Review of a minibinder against integration host factor subunit beta

The target is the beta subunit of integration host factor, a DNA-bending protein, here from Alphaproteobacteria.

Target sequence: MEKNVNKFDIIKILSKKKGLTEKDSKIIIATIIDEITQALRFGDRVEFRGFGVFYVKKREERTARNPKTGEKIVTDKKNIPYFKMSKILYEYINQ

The starting binder has 63 residues in two helices: SEKEELKQLLKQLQEIYEKLQEIYEEAAEEGEDGEEEKEELEDLMFLAAIAQMIVEEMIEEED

Folding the sequences together gives this model.
């Protein structure tokens, strides 16, 4: 059974929910994904309120600065994201 | 490896989505009594889908 979420289905859902064309919804979704992916690559913490938090474990080898924030990041090892469910999501899943 | 860790993260998010979908389908069987719960679950499933797409993008960047 298909376990991956289809990007096309998500575009349709957003279009219907917000009264947008599918073309505009595709652009919005792609932009959100790109921005969050980039933030995680730079070691930022990304919170989806009510859902959970992506966070990154940093390795102590070398540092560089995030060009947008000026904060130190580890560049010799790639930042690997981890996910923690919010309390609300955890309760929905585990009762 | 990083790619294997990303795939484990993706599997975690897929399992979250699947559990939400099961709960959503059960609430849908309750008809109008489950309407508000279905809307909350739809929002959570949307966010879980976005989360999966982010991780899939990161996996594709490793190729």

The site is a broad, largely hydrophobic surface. The target's strands contribute Phe51, Phe54 and the stretch from Ile80 to Phe83, while its helices contribute Ile10, Ile33, Ile36, Leu89, Tyr92 and Ile93. Target Lys17, Arg41, Arg59 and Lys78 add positive charge.

All structures and binding changes described here come from computer predictions, and none is measured. Each mutant is built on the best design so far and compared with it. Residues belong to the binder unless identified as the target's.

1. In the computational screen, Leu10→Gln with Lys19→Phe is predicted to weaken binding greatly. Position 10 makes no lasting target contact with either side chain, and Phe19 rests against target Ile93 as the lysine does. Elsewhere in helix 1, Gln12 loses its hydrogen bond to the backbone of target Phe83, and Leu20 leaves target Leu89. The helix may sit less well, but neither replacement can be singled out. The starting design stays.

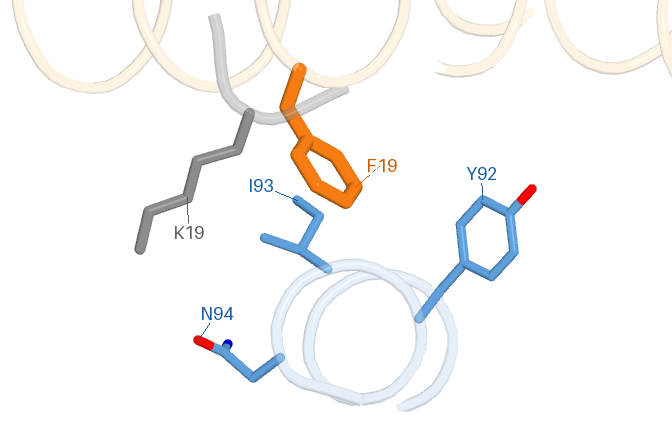
Lys19→Phe beside target Tyr92, Ile93 and Asn94, with the old side chain in gray, the new one in orange and target residues in blue. Each close-up shows one of several predicted models, with close polar atoms joined by dashes; the description keeps to bonds found in a majority of the models.

2. The predicted affinity of the mutant with Phe46→Val and Ile54→Leu comes out far behind that of the starting design. In helix 2, Phe46 spans target Ile10, Ile13 and Leu14, whereas the smaller valine reaches only the first. Leu54 keeps target Ile33 and Ile36 and adds target Thr37 and Phe54, while helix 1 loses some strand contacts. Either reduced coverage at 46 or an altered fit at 54 could be responsible. Neither is kept.

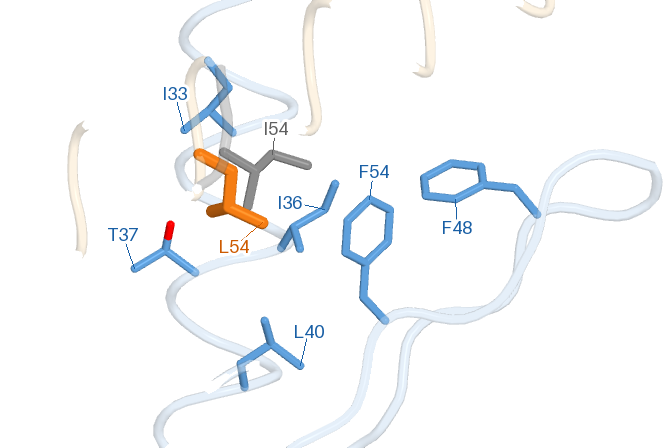
Ile54→Leu among target Ile33, Ile36, Thr37 and Phe54.

3. When Glu2→Tyr and Leu47→Lys are modeled together, the complex is strongly destabilized. The mutant cannot be placed reliably, so its contacts are unknown. In the starting design, Glu2 forms a salt bridge with target Arg41, and Leu47 lies against target Phe48 and Phe51. Pushing a charge into that aromatic patch is a plausible cause. The pair is dropped.

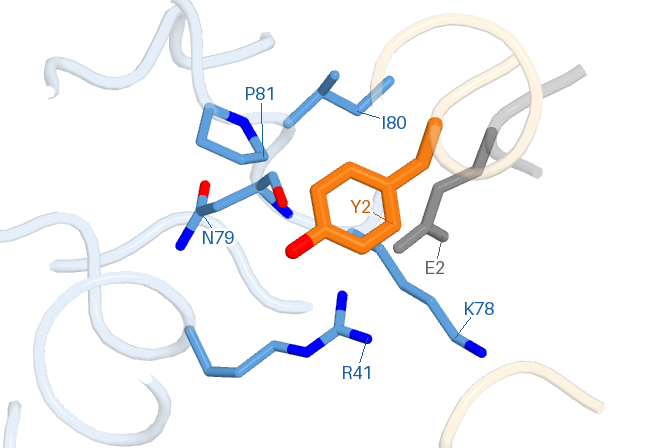
Glu2→Tyr, laid onto the earlier design's pose, near target Arg41, Lys78 and Ile80.

4. The predicted effect of Glu2→Tyr with Ala49→Ser on binding is positive. At the start of helix 1, Tyr2 trades the salt bridge to target Arg41 for a hydrogen bond and still lies against target Lys78 and Ile80, whose nonpolar portions may suit a ring. Ser49 keeps the alanine's contact with target Ile10 but loses target Val5. This mutant does not separate their contributions, though it points to Lys47 as the problem in mutant 3. Both replacements are carried forward.

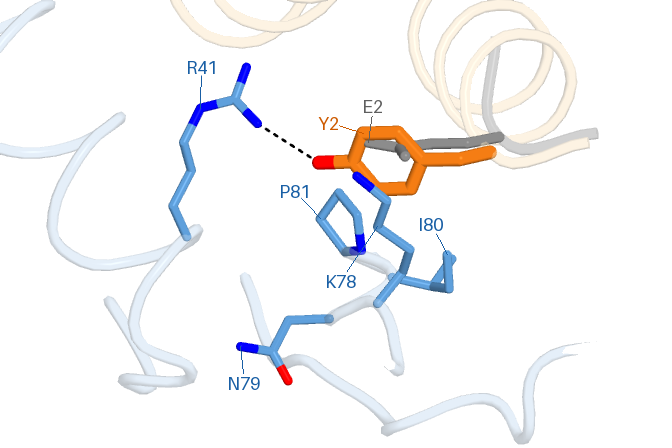
Glu2→Tyr with target Arg41, Lys78, Ile80 and Pro81.

5. Glu37→Gln with Glu42→Gln is predicted to leave binding about unchanged. These helix 2 glutamates only graze target Tyr92 and Lys17, respectively. Gln37 settles against that tyrosine, while Gln42 has no persistent partner. Both charges appear peripheral, and mutant 4 remains the best design so far.

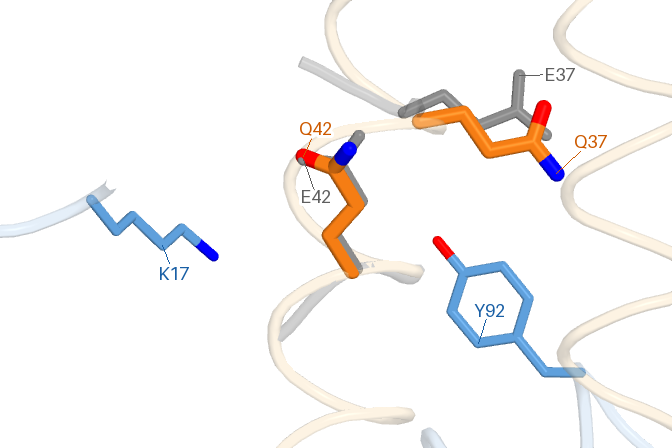
Glu37→Gln and Glu42→Gln with target Lys17 and Tyr92.

6. With Lys19→Leu and Leu44→Gly, computed affinity falls far behind that of mutant 4. No reliable bound arrangement emerges. Before the change, Lys19 touches target Ile93, and Leu44 contacts target Phe51 and Tyr92. Glycine removes that side chain and tends to loosen helices, making it a likely cause, although Lys19 is also replaced in the unfavorable mutant 1. Both replacements are discarded.

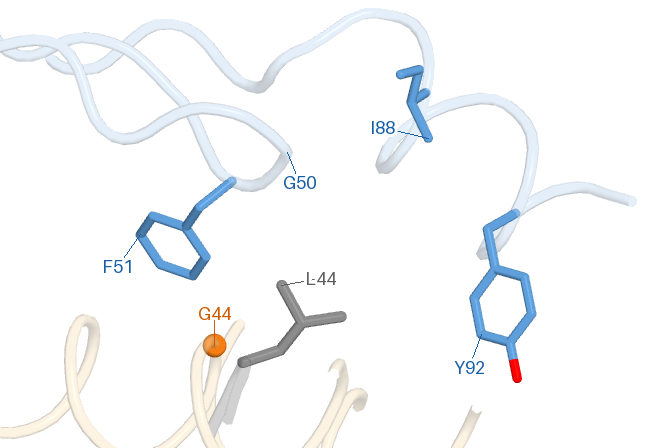
Leu44→Gly near target Gly50, Phe51, Ile88 and Tyr92.

7. Modeling Leu20→Pro strongly destabilizes the complex. Leu20 sits against target Leu89 and Ile93, but the proline mutant has no dependable placement. Proline lacks the backbone amide hydrogen that a helix needs, so it probably distorts helix 1 as well as changing the packing. Leucine stays.

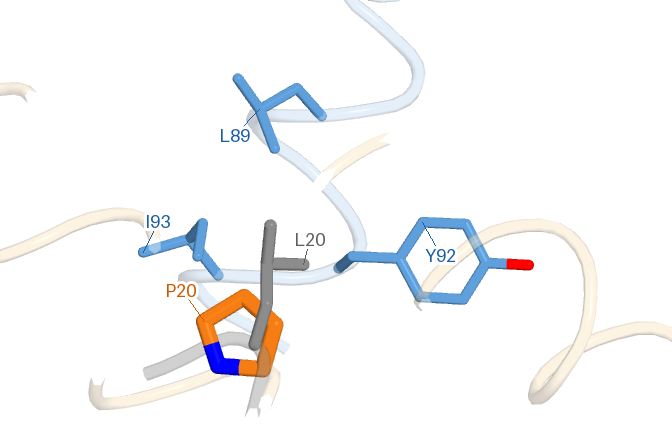
Leu20→Pro, superimposed on the earlier design's pose, with target Leu89, Tyr92 and Ile93.

8. The computed effect of Gln12→Arg on binding is negative. Arginine preserves the glutamine's hydrogen bond to the backbone of target Phe83, but Leu9, a helical turn away, loses target Tyr82 and Phe83. Those losses need not be the cause, since added positive charge may itself be unwelcome on this basic target. Gln12 is retained.

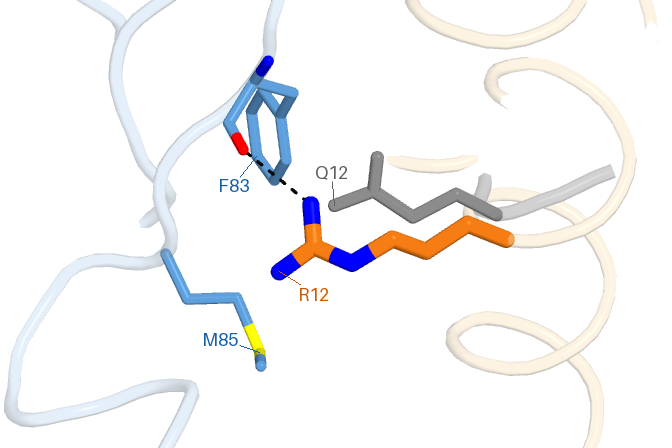
Gln12→Arg beside target Phe83 and Met85.

9. In the screen, Gln14→Tyr with Glu61→Ile is predicted to leave binding much the same. Tyr14 reaches target Asn4, where the glutamine has no stable contact. Near the end of helix 2, Ile61 still touches target Arg41 but gives up the salt bridge, and Met58 also loses that arginine. Gains and losses may cancel, or all may be minor. Neither replacement is adopted.

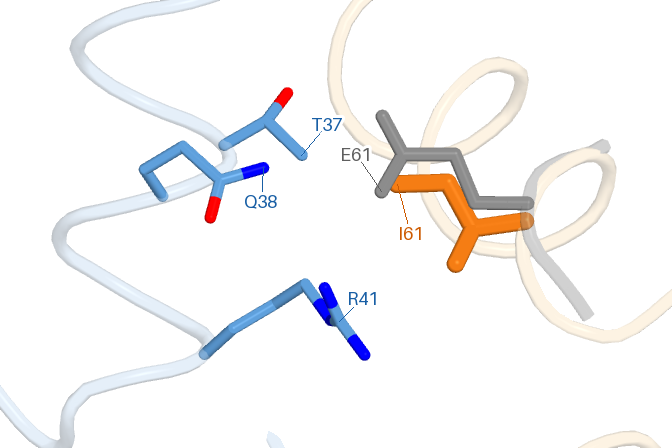
Glu61→Ile near target Thr37, Gln38 and Arg41.

10. The predicted affinity of the Gln12→Trp mutant comes out about even with the best design so far. Tryptophan exchanges the backbone hydrogen bond for packing against target Phe83 and Met85. Leu9 loses the same contacts as in mutant 8, so the new hydrophobic packing may compensate in a way arginine cannot. Mutant 4 stands.

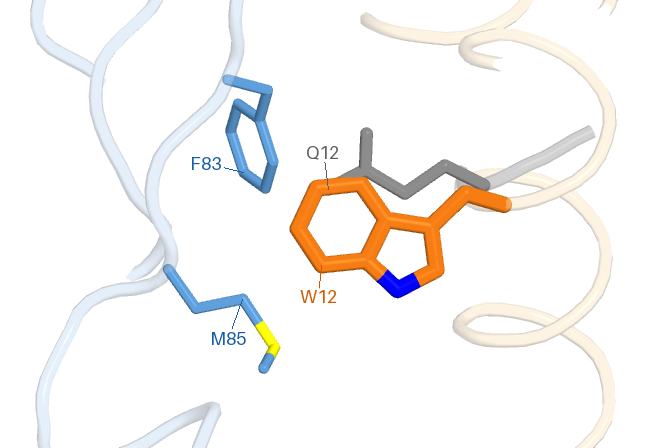
Gln12→Trp beside target Phe83 and Met85.

11. When Glu57→Tyr is modeled, the stability of the complex is essentially unaffected. Both side chains lie against target Ile33 and Thr37, and tyrosine removes a negative charge close to target Asp34. Any relief from repulsion may be offset elsewhere, as Leu44 and Ala51 lose target Phe51. The replacement is not kept.

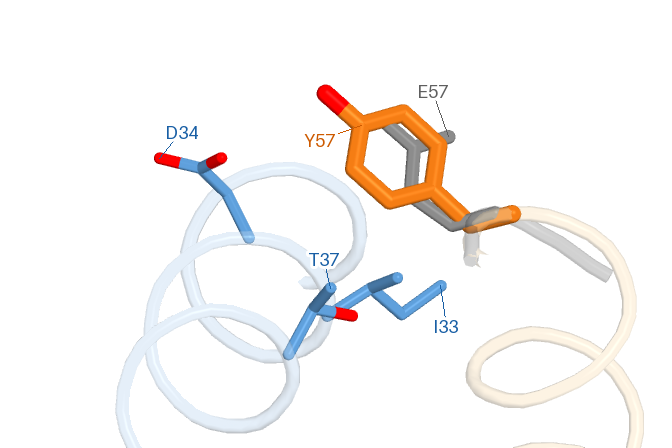
Glu57→Tyr with target Ile33, Asp34 and Thr37.

12. Leu9→Ser with Glu62→Asp has a negative predicted effect on binding. Leu9 nestles among target Phe54, Pro81, Tyr82 and Phe83, while the small, polar serine only brushes the last three. At position 62, the salt bridge moves from target Arg41 to target Lys78. Lost hydrophobic packing seems the likelier cause, though it is not isolated. The pair is dropped.

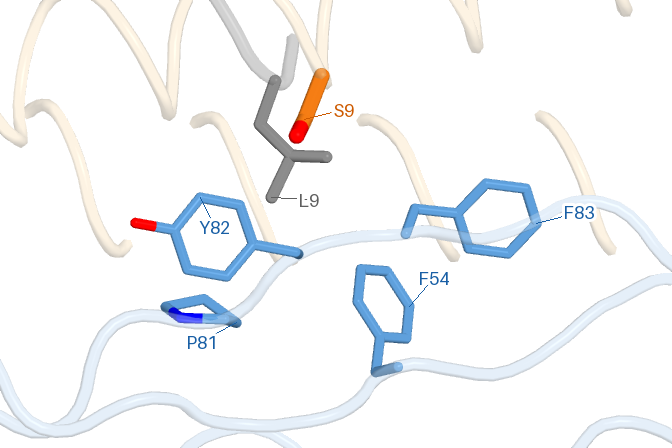
Leu9→Ser among target Phe54, Pro81, Tyr82 and Phe83.

13. Tyr2→Met with Ser49→Ala is predicted to leave binding roughly unchanged. Met2 keeps the packing against target Lys78 and Ile80 without the hydrogen bond to target Arg41, and Ala49 regains target Val5. This mutant differs from the start only at position 2, which suggests that the gain in mutant 4 comes mainly from replacing glutamate with a large, uncharged side chain. Tyr2 and Ser49 stay.

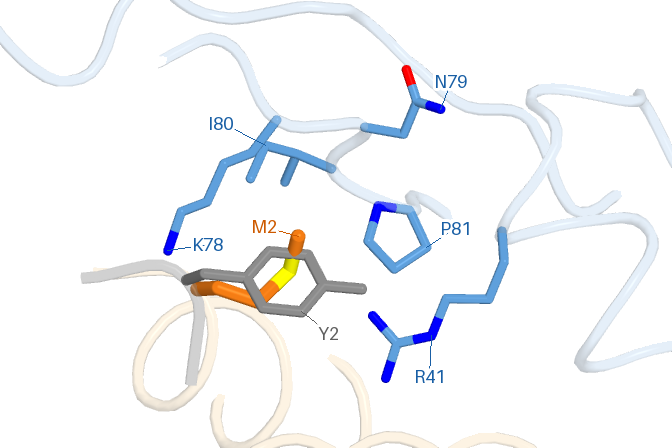
Tyr2→Met near target Arg41, Lys78 and Ile80.

14. For Tyr2→Ile with Glu5→Leu, predicted affinity comes out behind that of mutant 4. Ile2 still touches target Lys78 and Ile80 but has no hydrogen bond to target Arg41. Leu5 keeps target Ile80 and forfeits the salt bridge to target Arg59. Since Met2 manages without the hydrogen bond, the lost salt bridge or isoleucine's branched shape is the more plausible explanation. Neither replacement is retained.

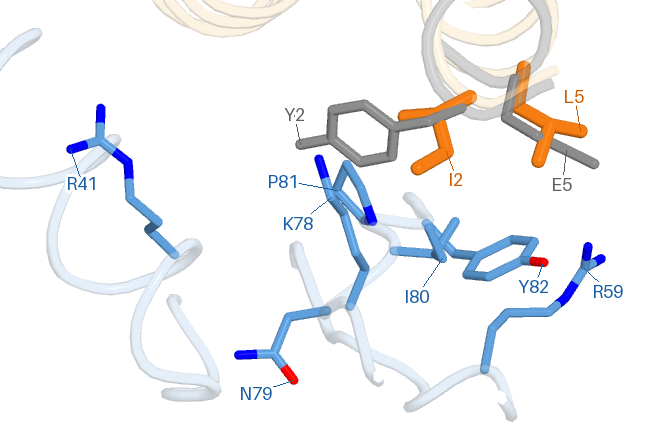
Tyr2→Ile and Glu5→Leu with target Arg41, Arg59, Lys78 and Ile80.

15. When Glu40→Tyr is modeled, the complex is stabilized. In helix 2, Glu40 both touches target Tyr92 and hydrogen-bonds to it. Tyr40 keeps the packing, and Glu37 now supplies a hydrogen bond. An aromatic neighbor probably suits the target's ring better, enough to outweigh contacts lost elsewhere with target Phe51 and Leu89. This becomes the best design so far.

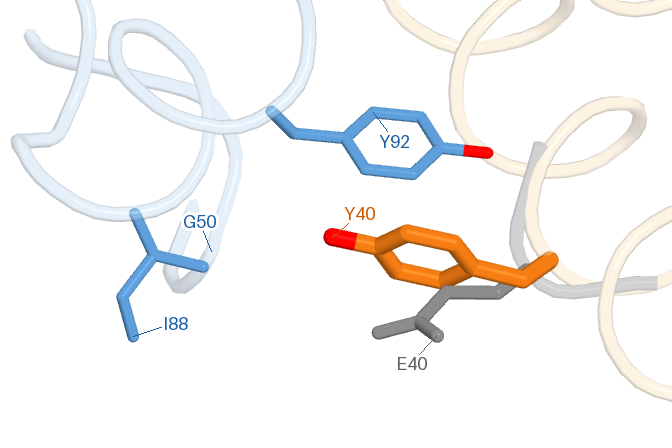
Glu40→Tyr near target Gly50, Ile88 and Tyr92.

16. The predicted effect of Leu20→Phe on binding is negative. Leu20 here touches only target Ile93, while phenylalanine also reaches target Phe51 and Leu89. However, Leu44 loses target Tyr92. The larger ring may disturb neighboring packing despite its added contacts. Leucine stays.

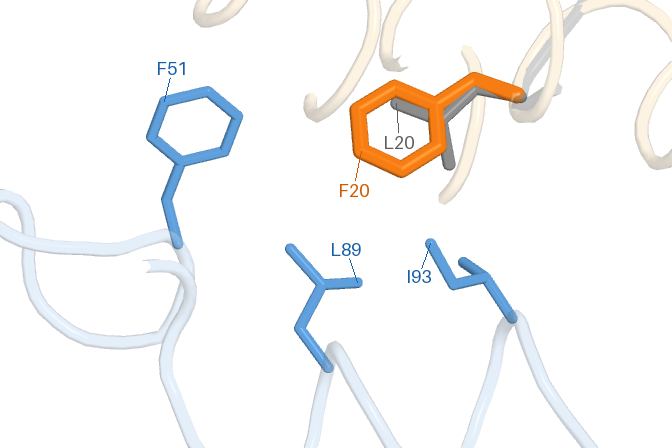
Leu20→Phe among target Phe51, Leu89 and Ile93.

The best design overall is mutant 15, which carries Glu2→Tyr, Glu40→Tyr and Ala49→Ser. It is predicted to bind far better than the start, and its interface is modeled with confidence.

Final sequence: SYKEELKQLLKQLQEIYEKLQEIYEEAAEEGEDGEEEKEYLEDLMFLASIAQMIVEEMIEEED

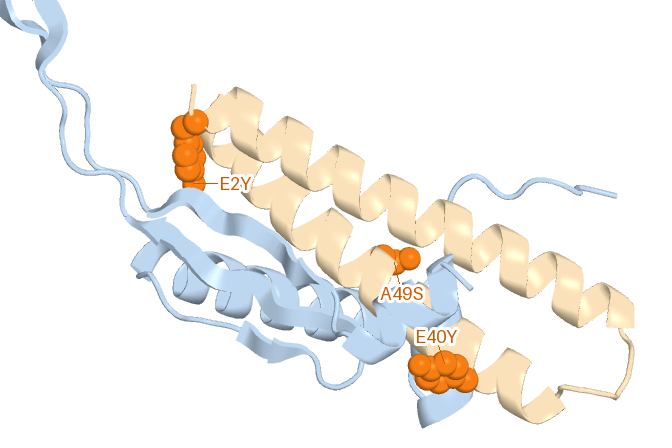
The final complex, with the target in pale blue, the binder in pale orange and side chains that differ from the start as orange spheres.

The predictions favor a hydrophobic face spread across two unbroken helices. Leu9, Leu13 and Ile16 cover the strand around target Phe83, while Leu20, Leu44 and Leu47 meet target Ile93, Tyr92 and Phe51, respectively. Phe46, Ile54 and Met58 lie along the target's helices. At the edges, the models prefer tyrosine at 40 beside target Tyr92, and tyrosine or methionine at 2 against target Lys78 and Ile80. They also support keeping Glu5 near target Arg59, and glutamine or tryptophan over arginine at 12. Positions 14, 37, 42, 49, 57 and 61 appear tolerant of the replacements tried.

The predictions argue against proline or phenylalanine at 20. On the less certain evidence of paired replacements, they also disfavor a positive charge at 47 and smaller side chains at 9, 44 and 46.